# Nanobody variants against 6-carboxy-5,6,7,8-tetrahydropterin synthase

The target was 6-carboxy-5,6,7,8-tetrahydropterin synthase from Lactobacillales.

Target sequence: MGEERQYHTYKIKSYVNASHAMRWEDGEGKEHNHTWEIVCEIHSLNDHMIIFNDLENTIKDILNSFAGKFLNTLPYFKDINPTVENVTVWLFDLISPALREEQAKLIRIEVSESPTRAYCISVRDDE

Starting nanobody, numbered sequentially: QLQLVESGGGLVQPGGSLRLSCEASGSVSAIVLRAWYRQAPGKQRELVAWIFGLHRTHYADSVKGRFTISRDNAKNTVYLQMNSLRPEDTAIYYCAAITILKAQLDEHWGKGTPVTVSS

Predicted complex (target, then binder):
């Protein structure tokens, strides 16, 4: 009998307020405020037990560092439009290394600027 | 405290190459982004390149294809390899780092290293 393959994850849903504007040929558009929803799916590395609060605090430290800010003023977004797609990539690259310090892997992130849609990045563990 | 020290600047002929280095010391574990900026006389400081996350890089259009940013984590050092240098690349080059620590995002700057490209 083969062992069933189980994939065990933590899921953390977080919210942050931040504003952004799209840039066009004729300049920067109007600043819009959003409540961003960030859903992280996290896998523990090497059977390491993780406390939910440690994961939550790691993510909150990152989100609170830009809470209430205009994303266009951040260094990353000086030359990159802060679309939901680009914000998702940016957040993945901020959160993933921080979780690695907790012996955890960010395997999926979902970012929403509105309640009806999200942009998602998934990393498969198929090595 | 985070300290950033640039080196490798100098005088070079057009078409030449230079490699800038920026060594970080102190609170290096909080760094989330490493960057190079430059400022020519009478001009505003402009972004040249950054390296972010595991391997993500970005370049200003004016240097794309000629400059390469890289990182050696063991030495806490980022490099800027500048090839095919032009007179308009003449500037003081600044190393910068962005940290996130205890929900605080901060910018840190080196003192700069001058680069002159002329005949």
């Amino acid at each position: 009998m083969g062992e069933e393959r189980q994939y065990h994850t933590y899921k953390i849903k977080s919210y942050v307020n931040a504003s952004h504007a799209m840039r066009w040929e004729d300049g920067e558009g109007k600043e819009h405020n959003h409540t961003w929803e960030i859903v992280c799916e996290i896998h523990s590395l090497n059977d390491h037990m993780i406390i939910f609060n440690d994961l939550e605090n790691t993510i909150k430290d990152i989100l609170n560092s830009f809470a209430g800010k205009f994303l266009n003023t951040l260094p990353y977004f000086k030359d990159i439009n802060p679309t939901v797609e680009n914000v998702t990539v940016w957040l993945f690259d901020l959160i993933s290394p921080a979780l690695r310090e907790e012996q955890a892997k960010l395997i999926r992130i979902e970012v929403s600027e509105s309640p009806t849609r999200a942009y998602c990045i998934s990393v498969r563990d198929d090595e | 405290q985070l300290q950033l020290v640039e080196s490798g600047g100098g005088l070079v002929q057009p078409g030449g190459s230079l490699r800038l280095s920026c060594e970080a010391s102190g609170s290096v574990s909080a760094i989330v982004l490493r960057a190079w900026y430059r400022q020519a006389p009478g001009k505003q400081r402009e972004l040249v390149a950054w390296i972010f996350g595991l391997h993500r890089t970005h370049y200003a259009d004016s240097v794309k294809g000629r400059f390469t940013i890289s990182r050696d984590n063991a030495k806490n050092t980022v490099y800027l390899q500048m090839n095919s240098l032009r007179p308009e690349d003449t500037a003081i080059y600044y190393c910068a780092a962005i940290t996130i620590l205890k929900a605080q995002l901060d910018e840190h700057w080196g003192k700069g290293t001058p680069v002159t490209v002329s005949s």

All structures and binding outcomes described here were computed, and none was measured.

## 1. R56Y

In the starting design, the initial lead, binder R56 in CDR2 packed against target V89 and D93 and formed a salt bridge with D93. The R56Y variant showed greatly reduced predicted binding and could not be placed reliably on the target. Losing the charge pair while adding a rigid ring was a plausible cause.

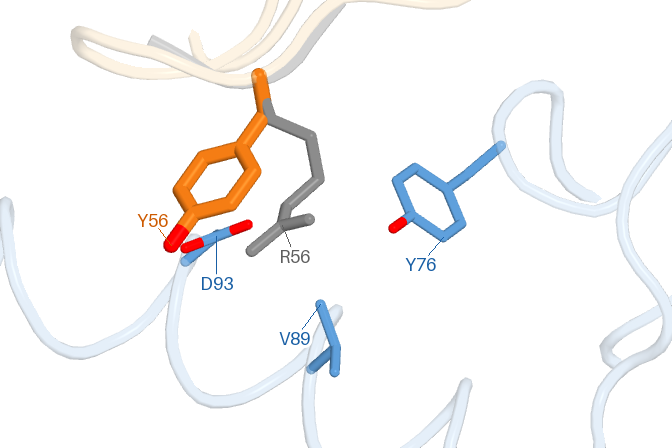
R56Y overlaid on the earlier pose, with the old side chain gray, the new one orange and target Y76, V89 and D93 blue. Each close-up shows one of several predicted models, with close polar atoms joined by dashes; only those that persist from model to model count as bonds in the text.

## 2. G53I+A103S

Binder G53 in CDR2 only grazed target D93, while A103 in CDR3 rested against target D61 and N64. The model suggested that G53I+A103S raised affinity, and this candidate became the current lead. I53 packed against target D93 and P97, and S103 hydrogen-bonded to D61. Binder R56 lost its packing on D93 but kept the salt bridge. Either new interaction could have supplied the gain.

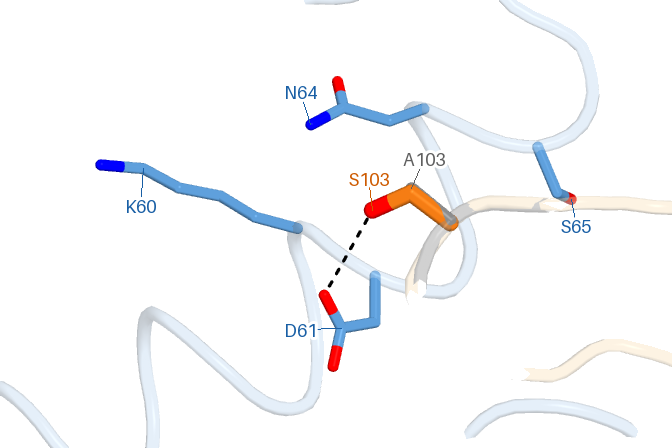
A103S with target K60, D61, N64 and S65.

## 3. I98T

Binder I98 in CDR3 lay against target P75. Relative to the current lead, I98T was predicted to give a better binder, and it was carried forward. Threonine scarcely reached P75, so added contact did not explain the gain. A smaller, more polar residue may have been easier to accommodate beside this target loop.

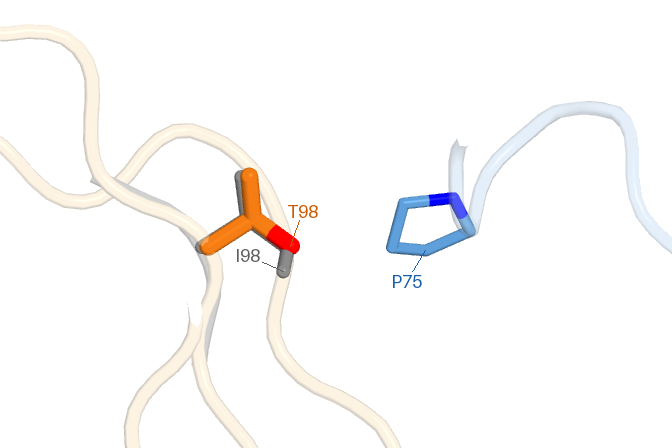
I98T with target P75.

## 4. T98Y

Binder T98, in marginal contact with target P75, was changed to tyrosine. Predicted binding deteriorated versus the current lead, and threonine stayed. Y98 restored packing on P75, yet both residues that packed there ranked below threonine, suggesting that bulk at this position carried a cost.

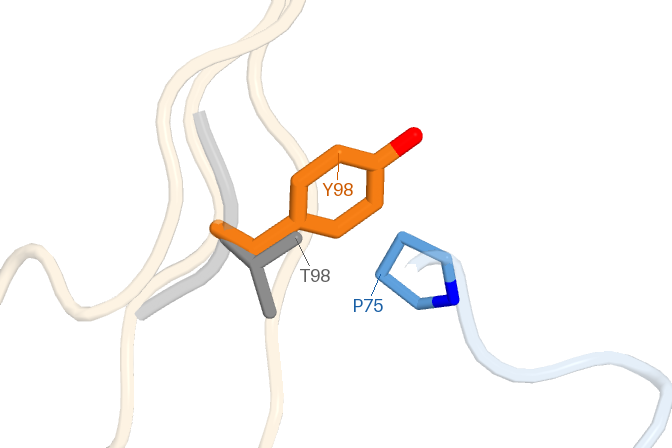
T98Y with target P75.

## 5. S103Y+Q104S

In CDR3, binder S103 hydrogen-bonded to target D61, and Q104 brushed target S65. Modelled binding by the S103Y+Q104S variant trailed that of the current lead. Y103 lay against D61 and N64 without the hydrogen bond, while S104 remained peripheral. The missing bond was a possible cause, although the edits were not separated.

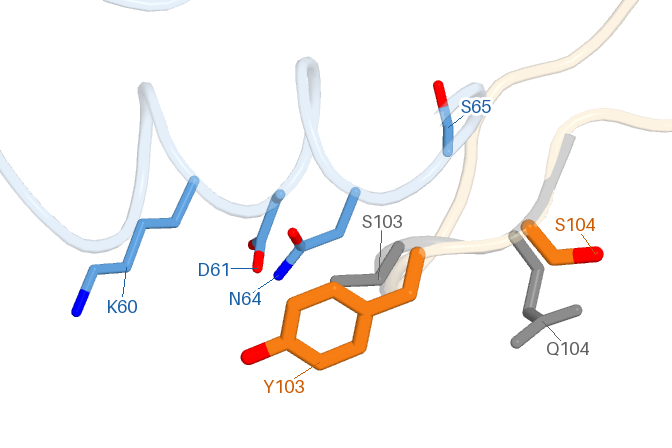
S103Y+Q104S with target K60, D61, N64 and S65.

## 6. H58E

Binder H58 in CDR2 hydrogen-bonded to target D79 and packed against D79 and I80. The H58E variant showed sharply reduced binding in the prediction, with no dependable bound arrangement. Glutamate probably replaced a favorable polar contact with repulsion from the negatively charged D79.

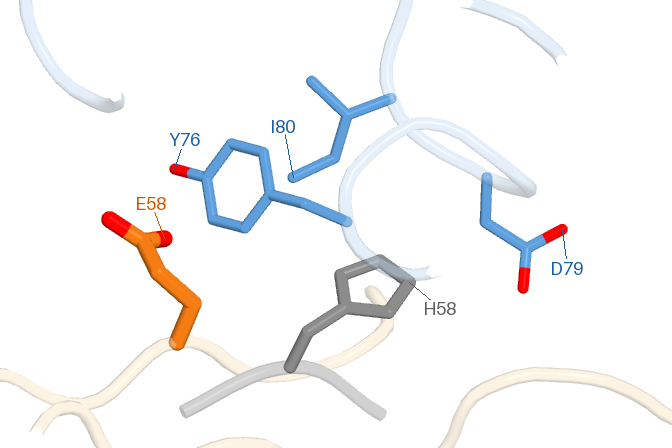
H58E with target Y76, D79 and I80.

## 7. R56V

In the current lead, binder R56 touched target Y76 and formed its salt bridge with D93. The model suggested that R56V left affinity lower than before. The short, neutral valine hardly reached D93. Together with R56Y, this pointed to a need for arginine's reach and positive charge.

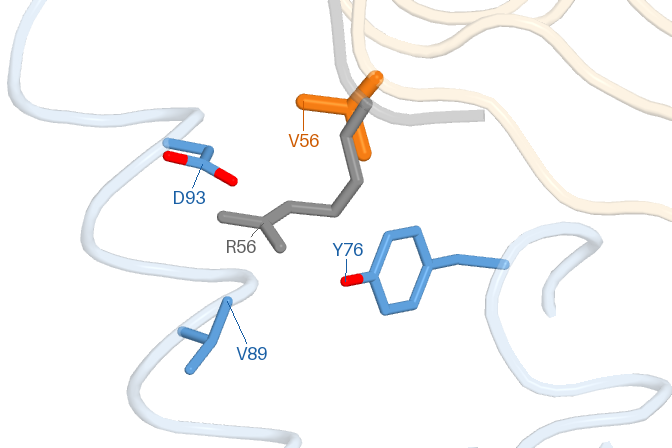
R56V with target Y76, V89 and D93.

## 8. I53K+S103R

Binder I53 contacted target D93, L94 and P97, and S103 hydrogen-bonded to target D61. Against the current lead, I53K+S103R was predicted to give a much poorer binder. K53 retained only P97, while R103 packed against D61 and N64 and formed a salt bridge with D61. That charge pair apparently could not offset the lost packing at position 53, or arginine was itself unfavorable.

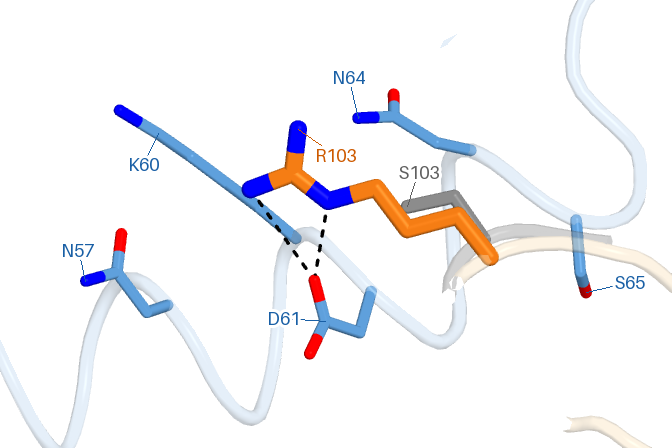
S103R with target N57, K60, D61, N64 and S65.

## 9. L105I

Binder L105 in CDR3 sat against target S65. With L105I, predicted binding held roughly steady, and the current lead kept leucine. I105 touched both S65 and K69 of the target, while binder I53 lost contact with P97. These shifts may have cancelled, or the position may simply have tolerated either aliphatic isomer.

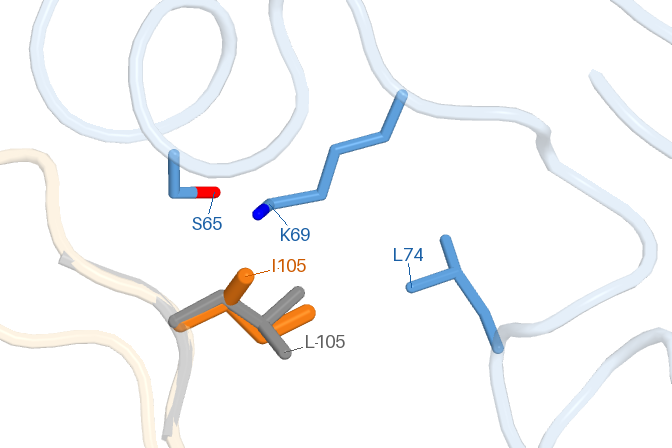
L105I with target S65, K69 and L74.

## 10. I100V

Binder I100 in CDR3 spanned the target's helical residues S65 and L94. Computed binding by the I100V variant fell behind that of the current lead. V100 touched target I62 and S65 but no longer L94. Binder I53 also lost target L94, and binder R56 lost Y76. Isoleucine's extra carbon probably helped reach L94 and keep CDR2 seated.

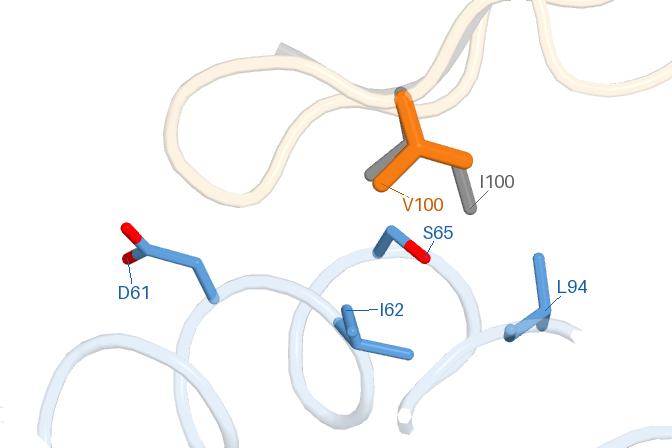
I100V with target D61, I62, S65 and L94.

## 11. F52I+S103R

Binder F52 in CDR2 nestled among target Y76, W90, D93 and L94, while S103 hydrogen-bonded to target D61. The F52I+S103R variant showed reduced predicted binding. I52 kept only Y76 and D93, and R103 again packed against D61 and N64, with a salt bridge to D61. Binder I100 gained target I62, but binder L33, I53 and R56 lost P75, L94 and Y76, respectively. Removing the ring from a largely hydrophobic patch was a likely cost, though neither edit was tested alone.

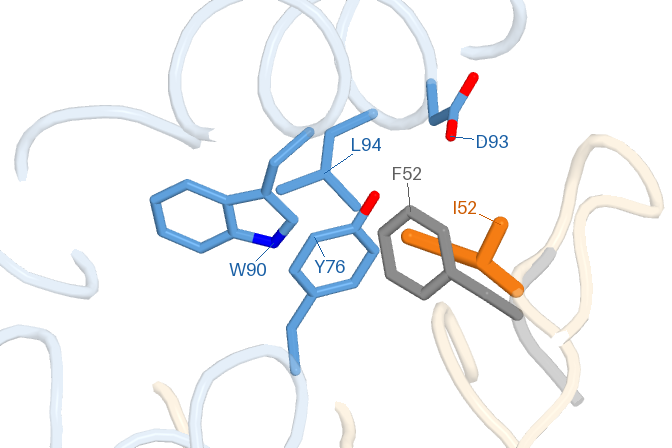
F52I with target Y76, W90, D93 and L94.

## 12. F52L+H58L

This candidate put leucine in place of binder F52, which touched target Y76, W90, D93 and L94, and of binder H58, which touched D79 and I80. The model placed its affinity far below that of the current lead. L52 lost W90 and L94, and L58 kept only I80, giving up the D79 hydrogen bond. Binder L33, I53 and R56 lost the same contacts as in the preceding candidate. New packing by binder L54 on target F92 and P97, and by T98 on P75, apparently could not compensate for disturbing two anchoring sites.

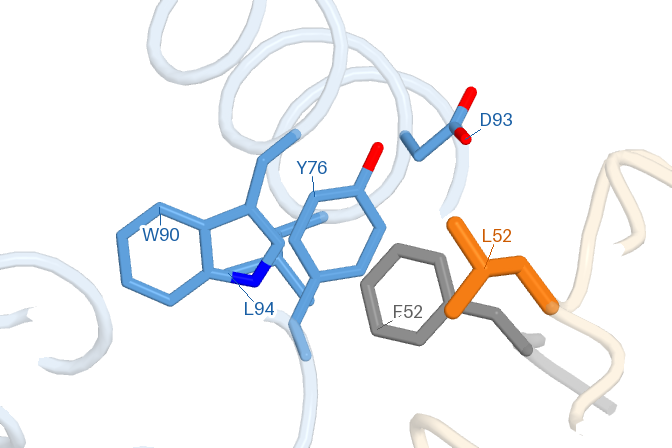
F52L with target Y76, W90, D93 and L94.

## 13. W50F+I100W

Binder W50 in CDR2 lay against target Y76 and I80, and I100 against target S65 and L94. W50F+I100W was predicted to bind far more poorly than the current lead. No reliable complex emerged. The smaller ring at position 50 may have covered too little surface, or tryptophan at 100 may have crowded the target's helices.

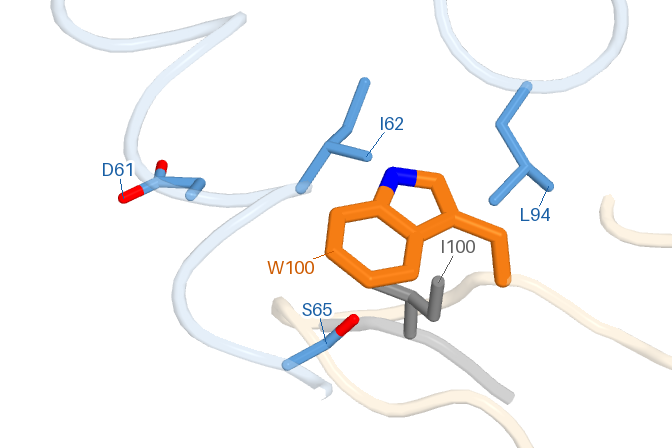
I100W with target D61, I62, S65 and L94.

## 14. I53F+I100W

Aromatic residues replaced binder I53, which touched target D93, L94 and P97, and binder I100, which touched S65 and L94. Predicted binding deteriorated steeply versus the current lead, and the binder's placement was uncertain. Both candidates containing I100W fared similarly, consistent with excess bulk there, but each carried another edit that could have contributed.

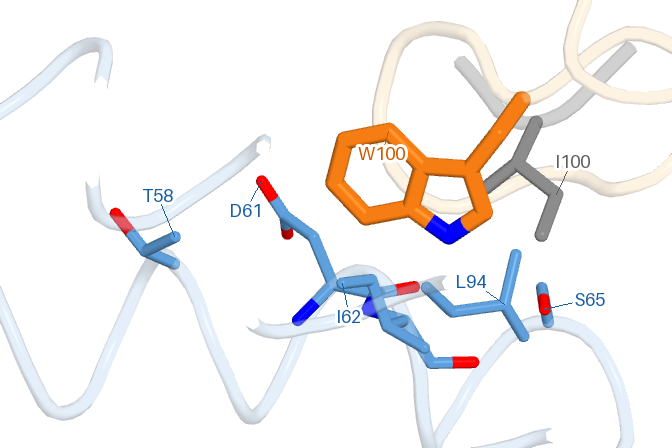
I100W overlaid on the earlier pose, with target T58, D61, I62, S65 and L94.

## 15. E107R

Binder E107 in CDR3 rested on target P75. Modelled binding by the E107R variant fell far short of that of the current lead, and no trustworthy pose was obtained. The proline contact alone did not explain so large an effect. Charge reversal might have altered local electrostatics or the shape of CDR3.

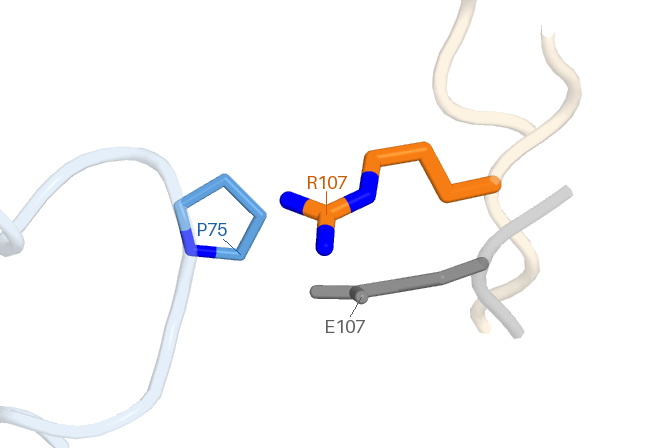
E107R with target P75.

## 16. F52G+R56P

Binder F52 contacted target Y76, W90, D93 and L94, while R56 touched Y76 and paired with D93. The F52G+R56P variant showed severely reduced predicted binding, without a well-defined complex. The edits removed both the aromatic ring and the positive charge, and glycine and proline may also have distorted the CDR2 backbone.

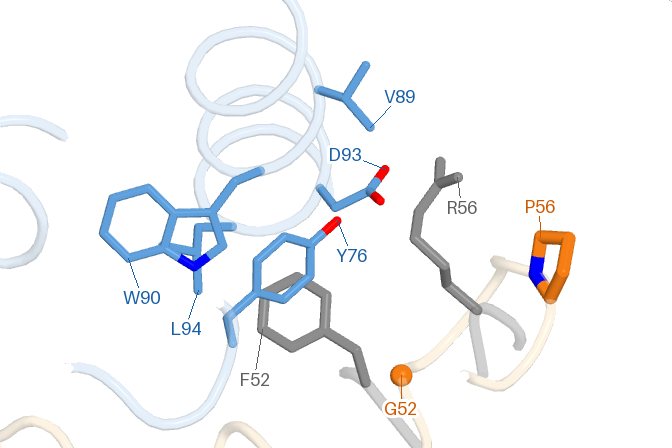
F52G+R56P overlaid on the earlier pose, with target Y76, V89, W90, D93 and L94.

## 17. F52Y

This edit added a hydroxyl to binder F52, amid target Y76, W90, D93 and L94. The model suggested that F52Y lowered affinity. Y52 kept those partners and added hydrogen bonding to W90, including its backbone. Binder L54 gained target P97, but binder L33 lost P75 and I53 lost L94. Burying the hydroxyl and shifting nearby packing may have cost more than the hydrogen bonding returned.

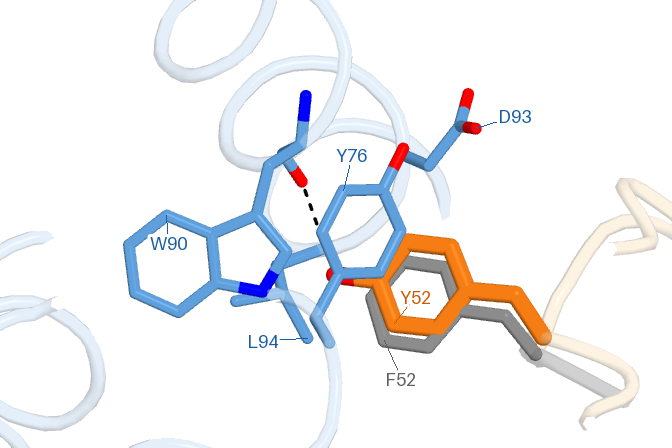
F52Y with target Y76, W90, D93 and L94.

## 18. H55G

Binder H55 in CDR2 made no persistent contact with the target. Against the current lead, H55G was predicted to give a better binder, and it was retained. G55 likewise had no lasting partner, but neighboring L54 gained target P97, while binder I53 lost L94 and R56 lost Y76. These contacts did not clearly explain the gain. Glycine may have let the loop adopt a less strained turn.

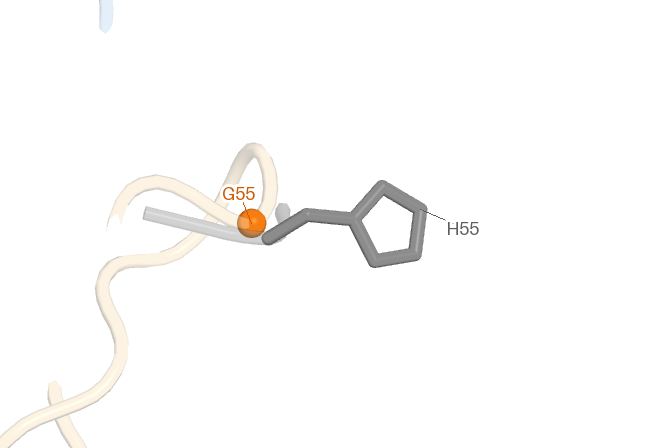
H55G, with no target residue near enough to be drawn.

## Final design and target preferences

The best design overall carried G53I+H55G+I98T+A103S. It was predicted to bind far better than the starting nanobody, and its interface was modelled with confidence.

Final sequence: QLQLVESGGGLVQPGGSLRLSCEASGSVSAIVLRAWYRQAPGKQRELVAWIFILGRTHYADSVKGRFTISRDNAKNTVYLQMNSLRPEDTAIYYCAATTILKSQLDEHWGKGTPVTVSS

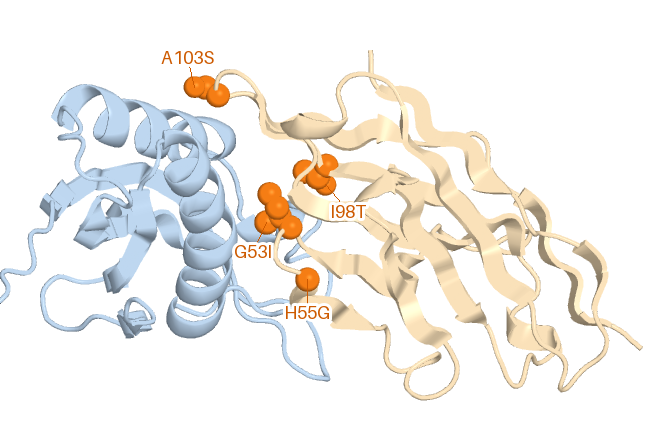
The final complex, with the target pale blue, the binder pale orange and side chains differing from the start as orange spheres.

The predictions favored an interface built around CDR2. Binder position 52 preferred phenylalanine against target Y76, W90 and L94, position 56 a long, positive arginine opposite D93, and position 58 a histidine able to hydrogen-bond to D79. In CDR3, position 100 preferred isoleucine, which reached both target S65 and L94. Binder V32, L33, W50, I53 and L54 supplied surrounding nonpolar packing, and S103 hydrogen-bonded to target D61, although I53 and S103 were favored only as a pair. Small residues suited the periphery, with glycine at binder position 55 and threonine at 98, while 105 accepted leucine or isoleucine.

The predictions argued against removing the binder's charge at 56, placing an acid at 58, reversing the charge at 107, adding bulk at 98, shortening 100 or adding a hydroxyl at 52. On the weaker evidence of paired edits, they also disfavored nonaromatic residues at 52, tryptophan at 100 and large residues at 103. New hydrogen bonds or salt bridges did not reliably improve predicted binding when the hydrophobic packing around target L94 was disturbed.